# Mutating a minibinder against a DUF952 protein

The target is a DUF952 domain-containing protein from Gammaproteobacteria. Its binding site combines exposed loop backbone, hydrophobic side chains and several acidic residues.

Target sequence: MPPDYDYVYHLVQARLWEPVVENDGTYYPPTYDADGFTHATANPAALMNVANHFYKDVDGKWYCLRMTEESLAATGVATIWEGTAPVGDKEPDFEGSDVELFPHILGGIKPAAVLEVLPVQRGEDGTFLAVPGVTD

Starting 81-residue binder: DSPEEREVKRMIRELKRIMKDFRREFYRPFNEVFQEYLRNGKDRALGEKLMRMLEEYMKIKNPMEALLQFLKDYHRYNFEQ

A model of the two together, with the target as the first chain:
């Protein structure tokens, strides 16, 4: 039952991603130890709903990492498709969360897996507004 | 909360915990086989093993998800009005 999407996206705090790039390391989201995987979104229409539901209160600059199952596989990381799951302690009860499968990345993200690092637009109140070239 | 509502809430919390643990117990070995699959030139037998692992996982996960949804609906219908 794989969805017919072109890309797999991950929203990451810039302050956490930038050192990984500098050191050619592997990025693990803060919830990785608790959740057992890296959360991702494939449907561009869901991306800002995910962002605002889970991350609105986390200040600062964010990036959207553009990947594919293939680019992740090239770094040894599998992707499977399941219904939404909690991000840490936050329940996945946002609009659209129960109508499609989401990619679950079974590992960390190496810079080599990332095809493009895209800016994320936020409003003055921290609301995630858009990822130009993805959600527009 | 009534004793019945507290019990339903407890069942929901426990089922969520069980599903989370089950998912984590599947992911690590699945990814290990996936890495072997890649190392062996995307070997056909390993690819078939990955598909079987996913099928077995879904056979257990899908009924748990259905039960969780039933419990959430039951709670909403009986206690959240």
């Amino acid at each position: 039952m794989p969805p017919d999407y072109d890309y797999v996206y991950h929203l990451v705090q810039a302050r956490l991603w930038e050192p990984v790039v500098e050191n050619d390391g592997t990025y693990y989201p803060p919830t990785y130890d608790a959740d057992g995987f890296t959360h991702a979104t494939a449907n561009p229409a869901a991306l800002m709903n995910v962002a605002n539901h889970f991350y609105k209160d986390v200040d600062g600059k964010w990036y959207c990492l553009r990947m594919t199952e293939e680019s992740l596989a090239a770094t040894g990381v599998a992707t499977i498709w399941e219904g939404t799951a909690p991000v840490g302690d936050k329940e996945p009860d946002f609009e659209g969360s129960d109508v499609e499968l989401f990619p679950h990345i079974l590992g960390g993200i190496k810079p080599a897996a990332v095809l493009e690092v895209l800016p994320v637009q936020r409003g003055e109140d921290g609301t995630f507004l858009a990822v130009p070239g993805v959600t527009d | 909360d009534s004793p019945e509502e507290r019990e339903v809430k407890r069942m929901i919390r426990e089922l969520k915990r069980i599903m989370k643990d089950f998912r984590r117990e599947f992911y690590r070995p699945f990814n290990e086989v996936f890495q072997e699959y890649l190392r062996n030139g995307k070997d056909r037998a390993l690819g078939e093993k990955l598909m079987r692992m996913l099928e077995e996982y879904m056979k257990i996960k899908n009924p748990m998800e259905a039960l969780l949804q039933f419990l959430k609906d039951y709670h909403r219908y009986n206690f959240e009005q």

Binder helix 1 runs across target residues A34–F37, A73–E82, H104 and L106, while helix 2 meets I80 and E82. However plausible they look, all structures and binding effects here are computed, not measured. Each round mutates the best design so far, called the parent sequence.

## 1. F34L

Against the parent sequence, F34L is predicted to leave a much poorer binder. In helix 1, binder F34 lies against target A73, G76, V77 and A78, and with leucine no reliable complex emerges. These small residues may need a broad, flat ring to cover them.

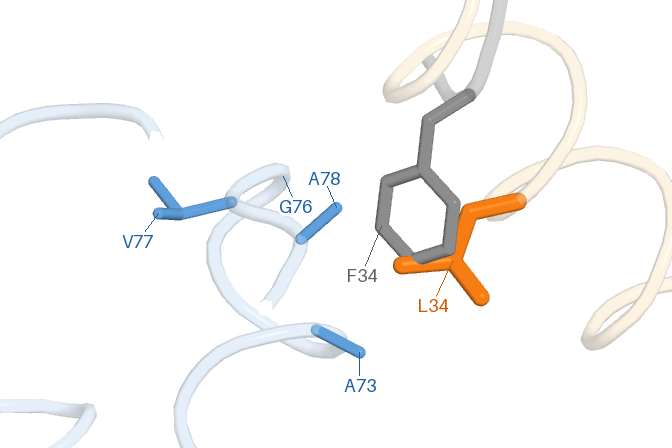
F34L near target A73, G76, V77 and A78, with the old side chain gray, the new one orange and target residues blue. Dashes in these pictures mark polar contacts in a single prediction; the description keeps to bonds found in a majority of the models.

## 2. K16F and F34I

With K16F and F34I, modelled binding drops sharply. Binder K16 had paired with target E91, which phenylalanine cannot do, and isoleucine again removes the ring at 34. The binder's placement becomes uncertain, and the two effects cannot be separated.

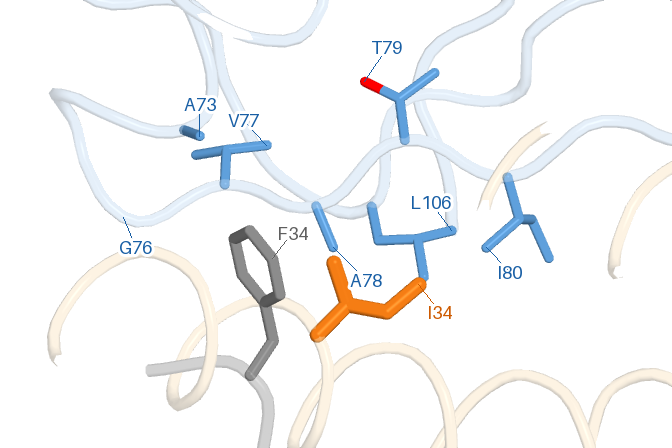
F34I overlaid on the parent's pose, near target A73, G76–I80 and L106.

## 3. N31Q

N31Q is predicted to be strongly affinity-enhancing and gives the new parent sequence. In helix 1, asparagine hydrogen-bonds to the backbone of target A78 and L106. Glutamine bonds to G76 and A78 instead, still resting against L106. Its extra methylene probably suits the distance to this loop. Binder L38 also gains contact with target G76, and binder Y27 shifts its packing from target E82 to H104.

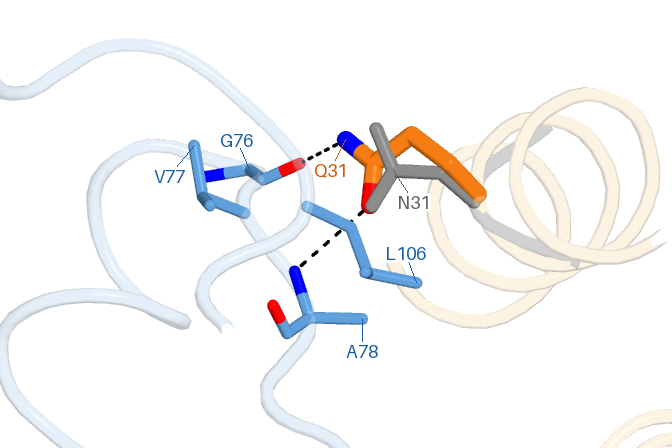
N31Q beside target G76, V77, A78 and L106.

## 4. Y27Q

Per the model, Y27Q probably impairs recognition severely. Binder Y27, in helix 1, nestles among target F37, I80, H104 and L106 and hydrogen-bonds to E82 and H104. Glutamine retains only L106 and adds a bond to the G36 backbone, apparently poor compensation.

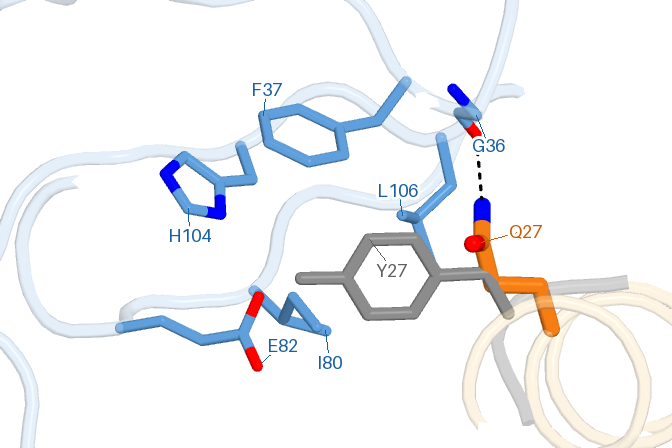
Y27Q amid target F37, I80, E82, H104 and L106.

## 5. F34S

Should F34S be adopted, the target is expected to be held far more weakly. Serine only grazes target A78, and binder L38 loses target G76. A small polar residue leaves uncovered the patch that the ring occupied.

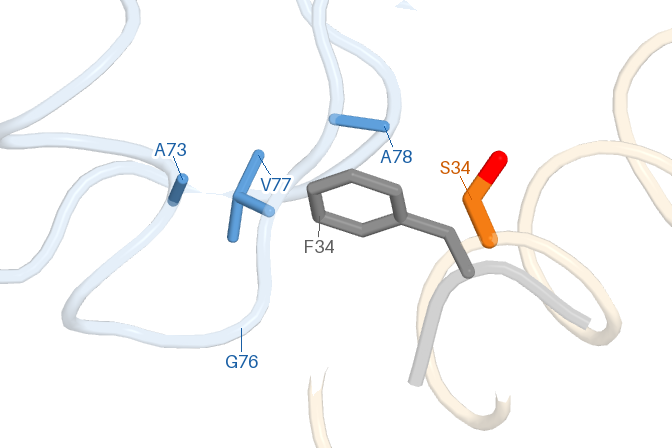
F34S facing target A73, G76, V77 and A78.

## 6. Y27D and F34Y

Y27D with F34Y is predicted to make a far poorer binder, with no dependable docking position. Aspartate removes a ring and could put negative charge near target E82, while tyrosine adds a hydroxyl at the largely nonpolar A73–A78 patch. Either could contribute.

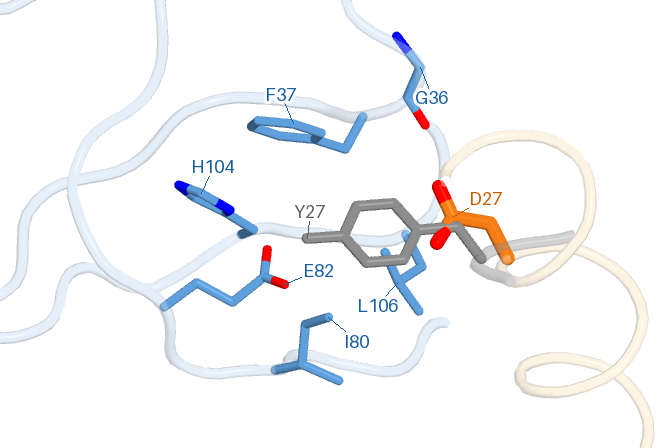
Y27D near target F37, I80, E82, H104 and L106.

## 7. R24G and Q31W

Computed binding falls steeply with R24G and Q31W, and the complex is unresolved. Binder R24 had bonded to the backbone of target D33 and A34. Glycine gives that up and may loosen helix 1, while tryptophan replaces the loop-binding amide at 31 with a bulky ring.

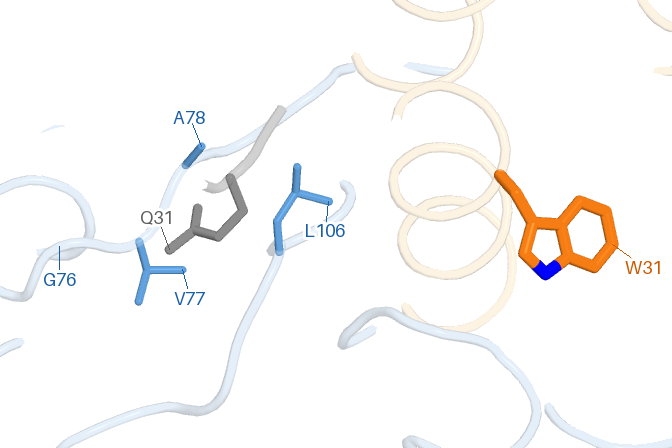
Q31W overlaid on the parent's pose, near target G76, V77, A78 and L106.

## 8. K61I

K61I is predicted to be roughly affinity-neutral and is not kept. In helix 2, lysine leans on target E82, which isoleucine hardly reaches. Binder R23 gains a salt bridge to E82, while binder E65 brings a like charge close, so the changes may offset one another.

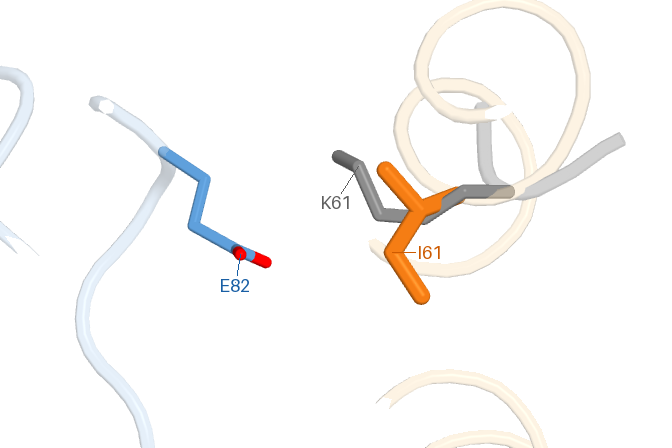
K61I beside target E82.

## 9. Y27V

The model indicates that Y27V probably impairs recognition, plainly but less than glutamine does. Valine touches only target L106, giving up both hydrogen bonds and the packing on F37, I80 and H104. It seems too short for this pocket.

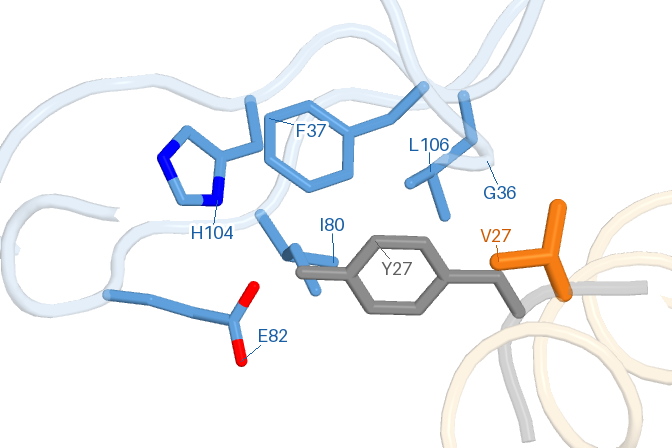
Y27V amid target F37, I80, E82, H104 and L106.

## 10. Y27F

With Y27F, the predicted grip on the target is much weaker. The ring still meets target F37, I80 and L106 and adds G36, but loses H104 and the bond to E82. This points to the tyrosine hydroxyl as important, although the contacts do not explain why valine fares better than phenylalanine.

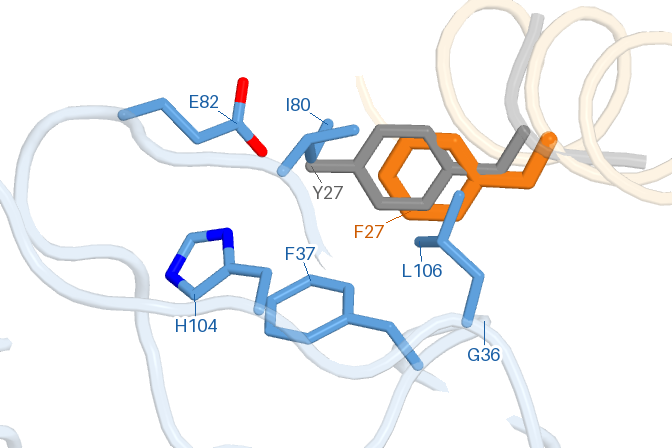
Y27F amid target G36, F37, I80, E82, H104 and L106.

## 11. K20R and Q31N

K20R with Q31N is expected to bind much less well than the parent sequence. At 20, arginine loses the lysine's bond to the target A34 backbone. At 31, asparagine bonds to the backbone of target L106 rather than G76 and A78. The result fits a reversal of round 3, though K20R may contribute.

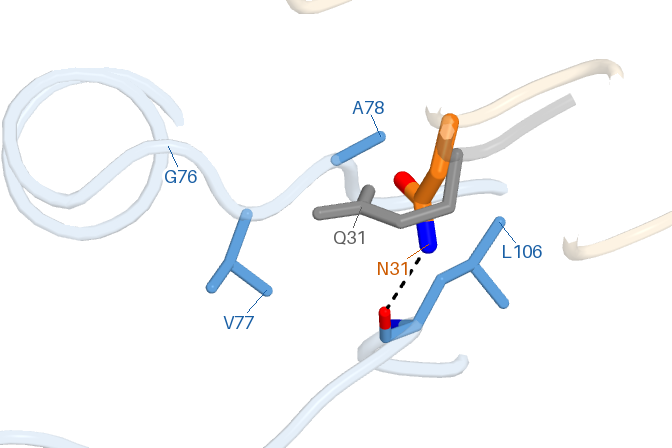
Q31N beside target G76, V77, A78 and L106.

## 12. R23Y and Q31F

Under R23Y and Q31F, modelled binding declines steeply, and no trustworthy pose remains. Binder R23, in helix 1, had rested on target F37. Phenylalanine at 31 cannot make the glutamine's hydrogen bonds, a plausible but unisolated cause.

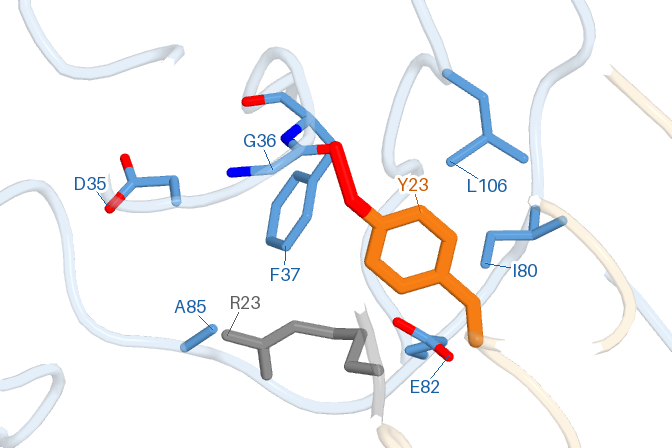
R23Y near target D35, G36, F37 and E82.

## 13. K20D

K20D is computed to be about affinity-neutral, so the parent sequence stays. Aspartate makes no lasting target contact, forfeiting the bond to target A34, and binder R24 loses its bond to target D33. Neither bond appears essential.

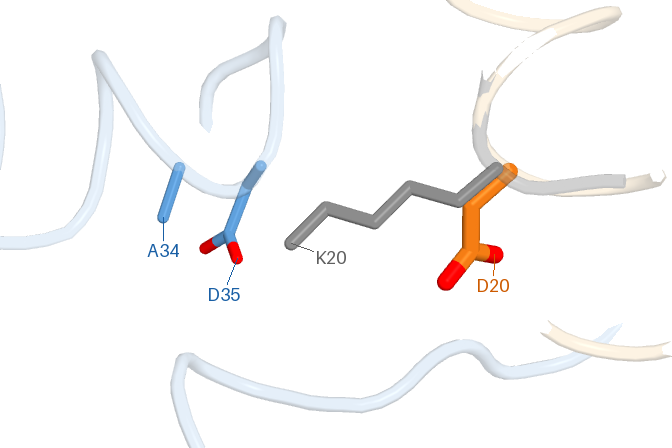
K20D near target A34 and D35.

## 14. P29A and M58R

Per the model, P29A with M58R probably enhances recognition by a clear margin, and both are carried forward. In helix 2, methionine only brushes target W81 and E82, whereas arginine bonds to the W81 backbone and forms a salt bridge with E82. Binder Y57 loses its contacts with E82. Position 29 stays off the interface, but replacing proline may steady helix 1, so neither mutation takes sole credit.

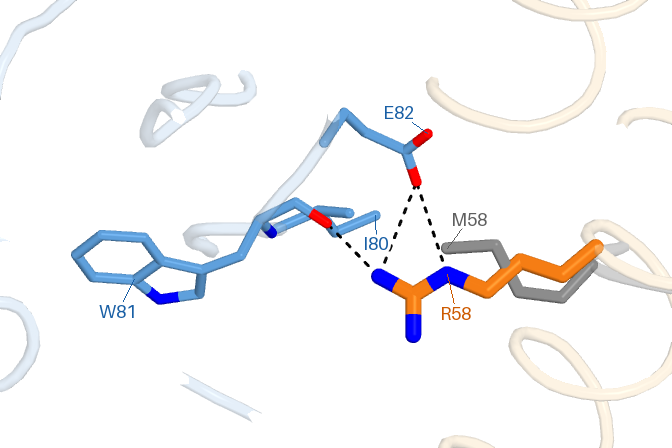
M58R beside target I80, W81 and E82.

## 15. R23W and F30I

Adopting R23W and F30I is predicted to weaken the hold greatly. Tryptophan loses the arginine's contact with target F37. Binder F30, in helix 1, spans target A78, I80 and L106, but isoleucine reaches only L106. Binder Y27 also parts from target H104, suggesting disruption across the central patch.

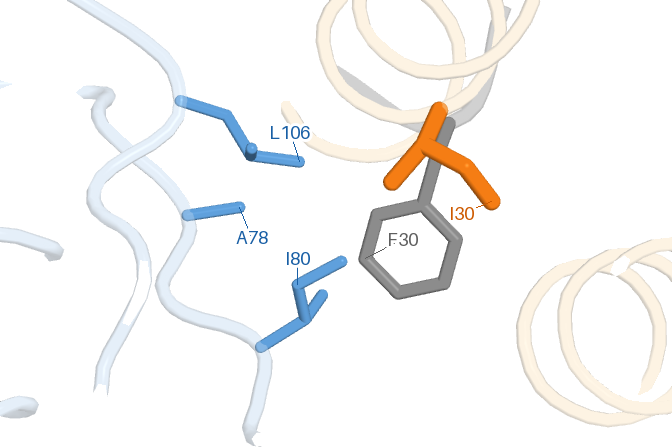
F30I facing target A78, I80 and L106.

## 16. F34E and K61V

F34E with K61V is predicted to leave a much poorer binder, with no well-defined complex. Glutamate puts a charge where the ring covered the target's A73–A78 patch. Valine removes the salt bridge that binder K61 makes with target E82 in this parent. Both may be costly.

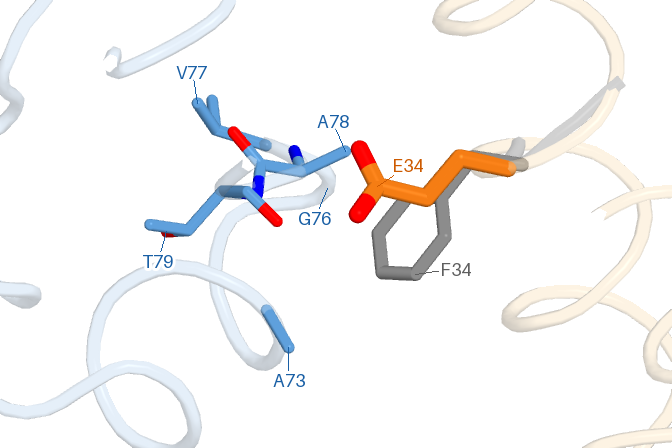
F34E overlaid on the parent's pose, near target A73 and G76–T79.

## 17. K20R and Q31Y

With K20R and Q31Y, binding falls sharply in the model. Arginine again only skims target A34, and tyrosine keeps target L106 but loses both backbone bonds. Since position 20 tolerates aspartate, Q31Y is the likelier cause, though it is not tested alone.

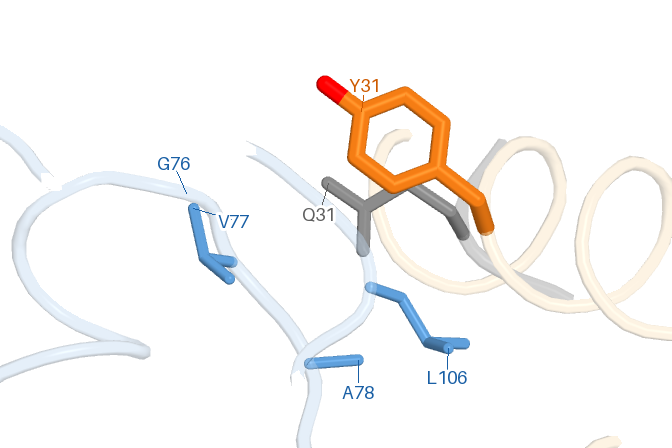
Q31Y beside target G76, V77, A78 and L106.

## 18. F30Y and F34A

The pair F30Y and F34A is predicted to be plainly affinity-reducing. Tyrosine keeps target I80 and L106 but loses A78, which alanine scarcely contacts. Binder L38 gains target A73, perhaps covering some vacated surface, but why the penalty is milder than for other replacements of F34 remains unclear.

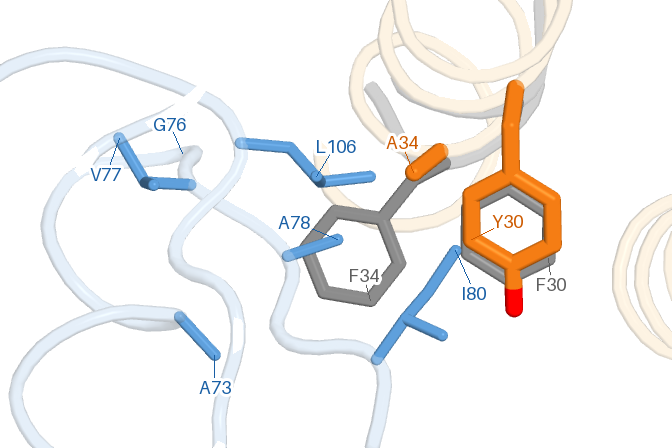
F30Y and F34A facing target A73, G76–A78, I80 and L106.

## Final design

The best design comes from round 14 and carries P29A, N31Q and M58R. Its interface is confidently modelled, and its predicted binding is far better than the starting design's.

Final sequence: DSPEEREVKRMIRELKRIMKDFRREFYRAFQEVFQEYLRNGKDRALGEKLMRMLEEYRKIKNPMEALLQFLKDYHRYNFEQ

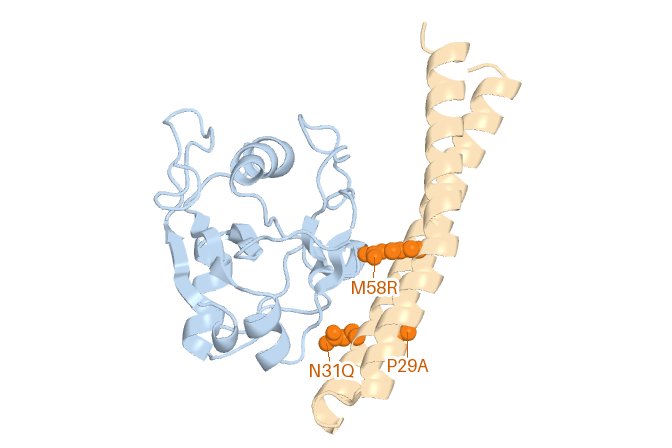
The final complex, with the target pale blue, the binder pale orange and the changed side chains as orange spheres.

## What the target wants

The predictions favor an interface carried by binder positions 27, 30, 31 and 34 of helix 1. Position 27 wants tyrosine, with its ring among target F37, I80 and L106 and its hydroxyl at H104. Position 31 wants glutamine, an amide long enough to reach the backbone of target G76 and A78. Position 34 wants phenylalanine over the target's A73–A78 patch. Phenylalanine also looks preferable at 30, though that position changes only in paired mutations.

On helix 2, the predictions favor arginine at 58 facing target E82, together with alanine at 29 in helix 1. Binder positions 20 and 61 each tolerate a substitution that removes their charge or reverses it. They disfavor aliphatic or small polar replacements for the rings at 27 and 34, loss of the hydroxyl at 27, and probably aromatic residues at 31.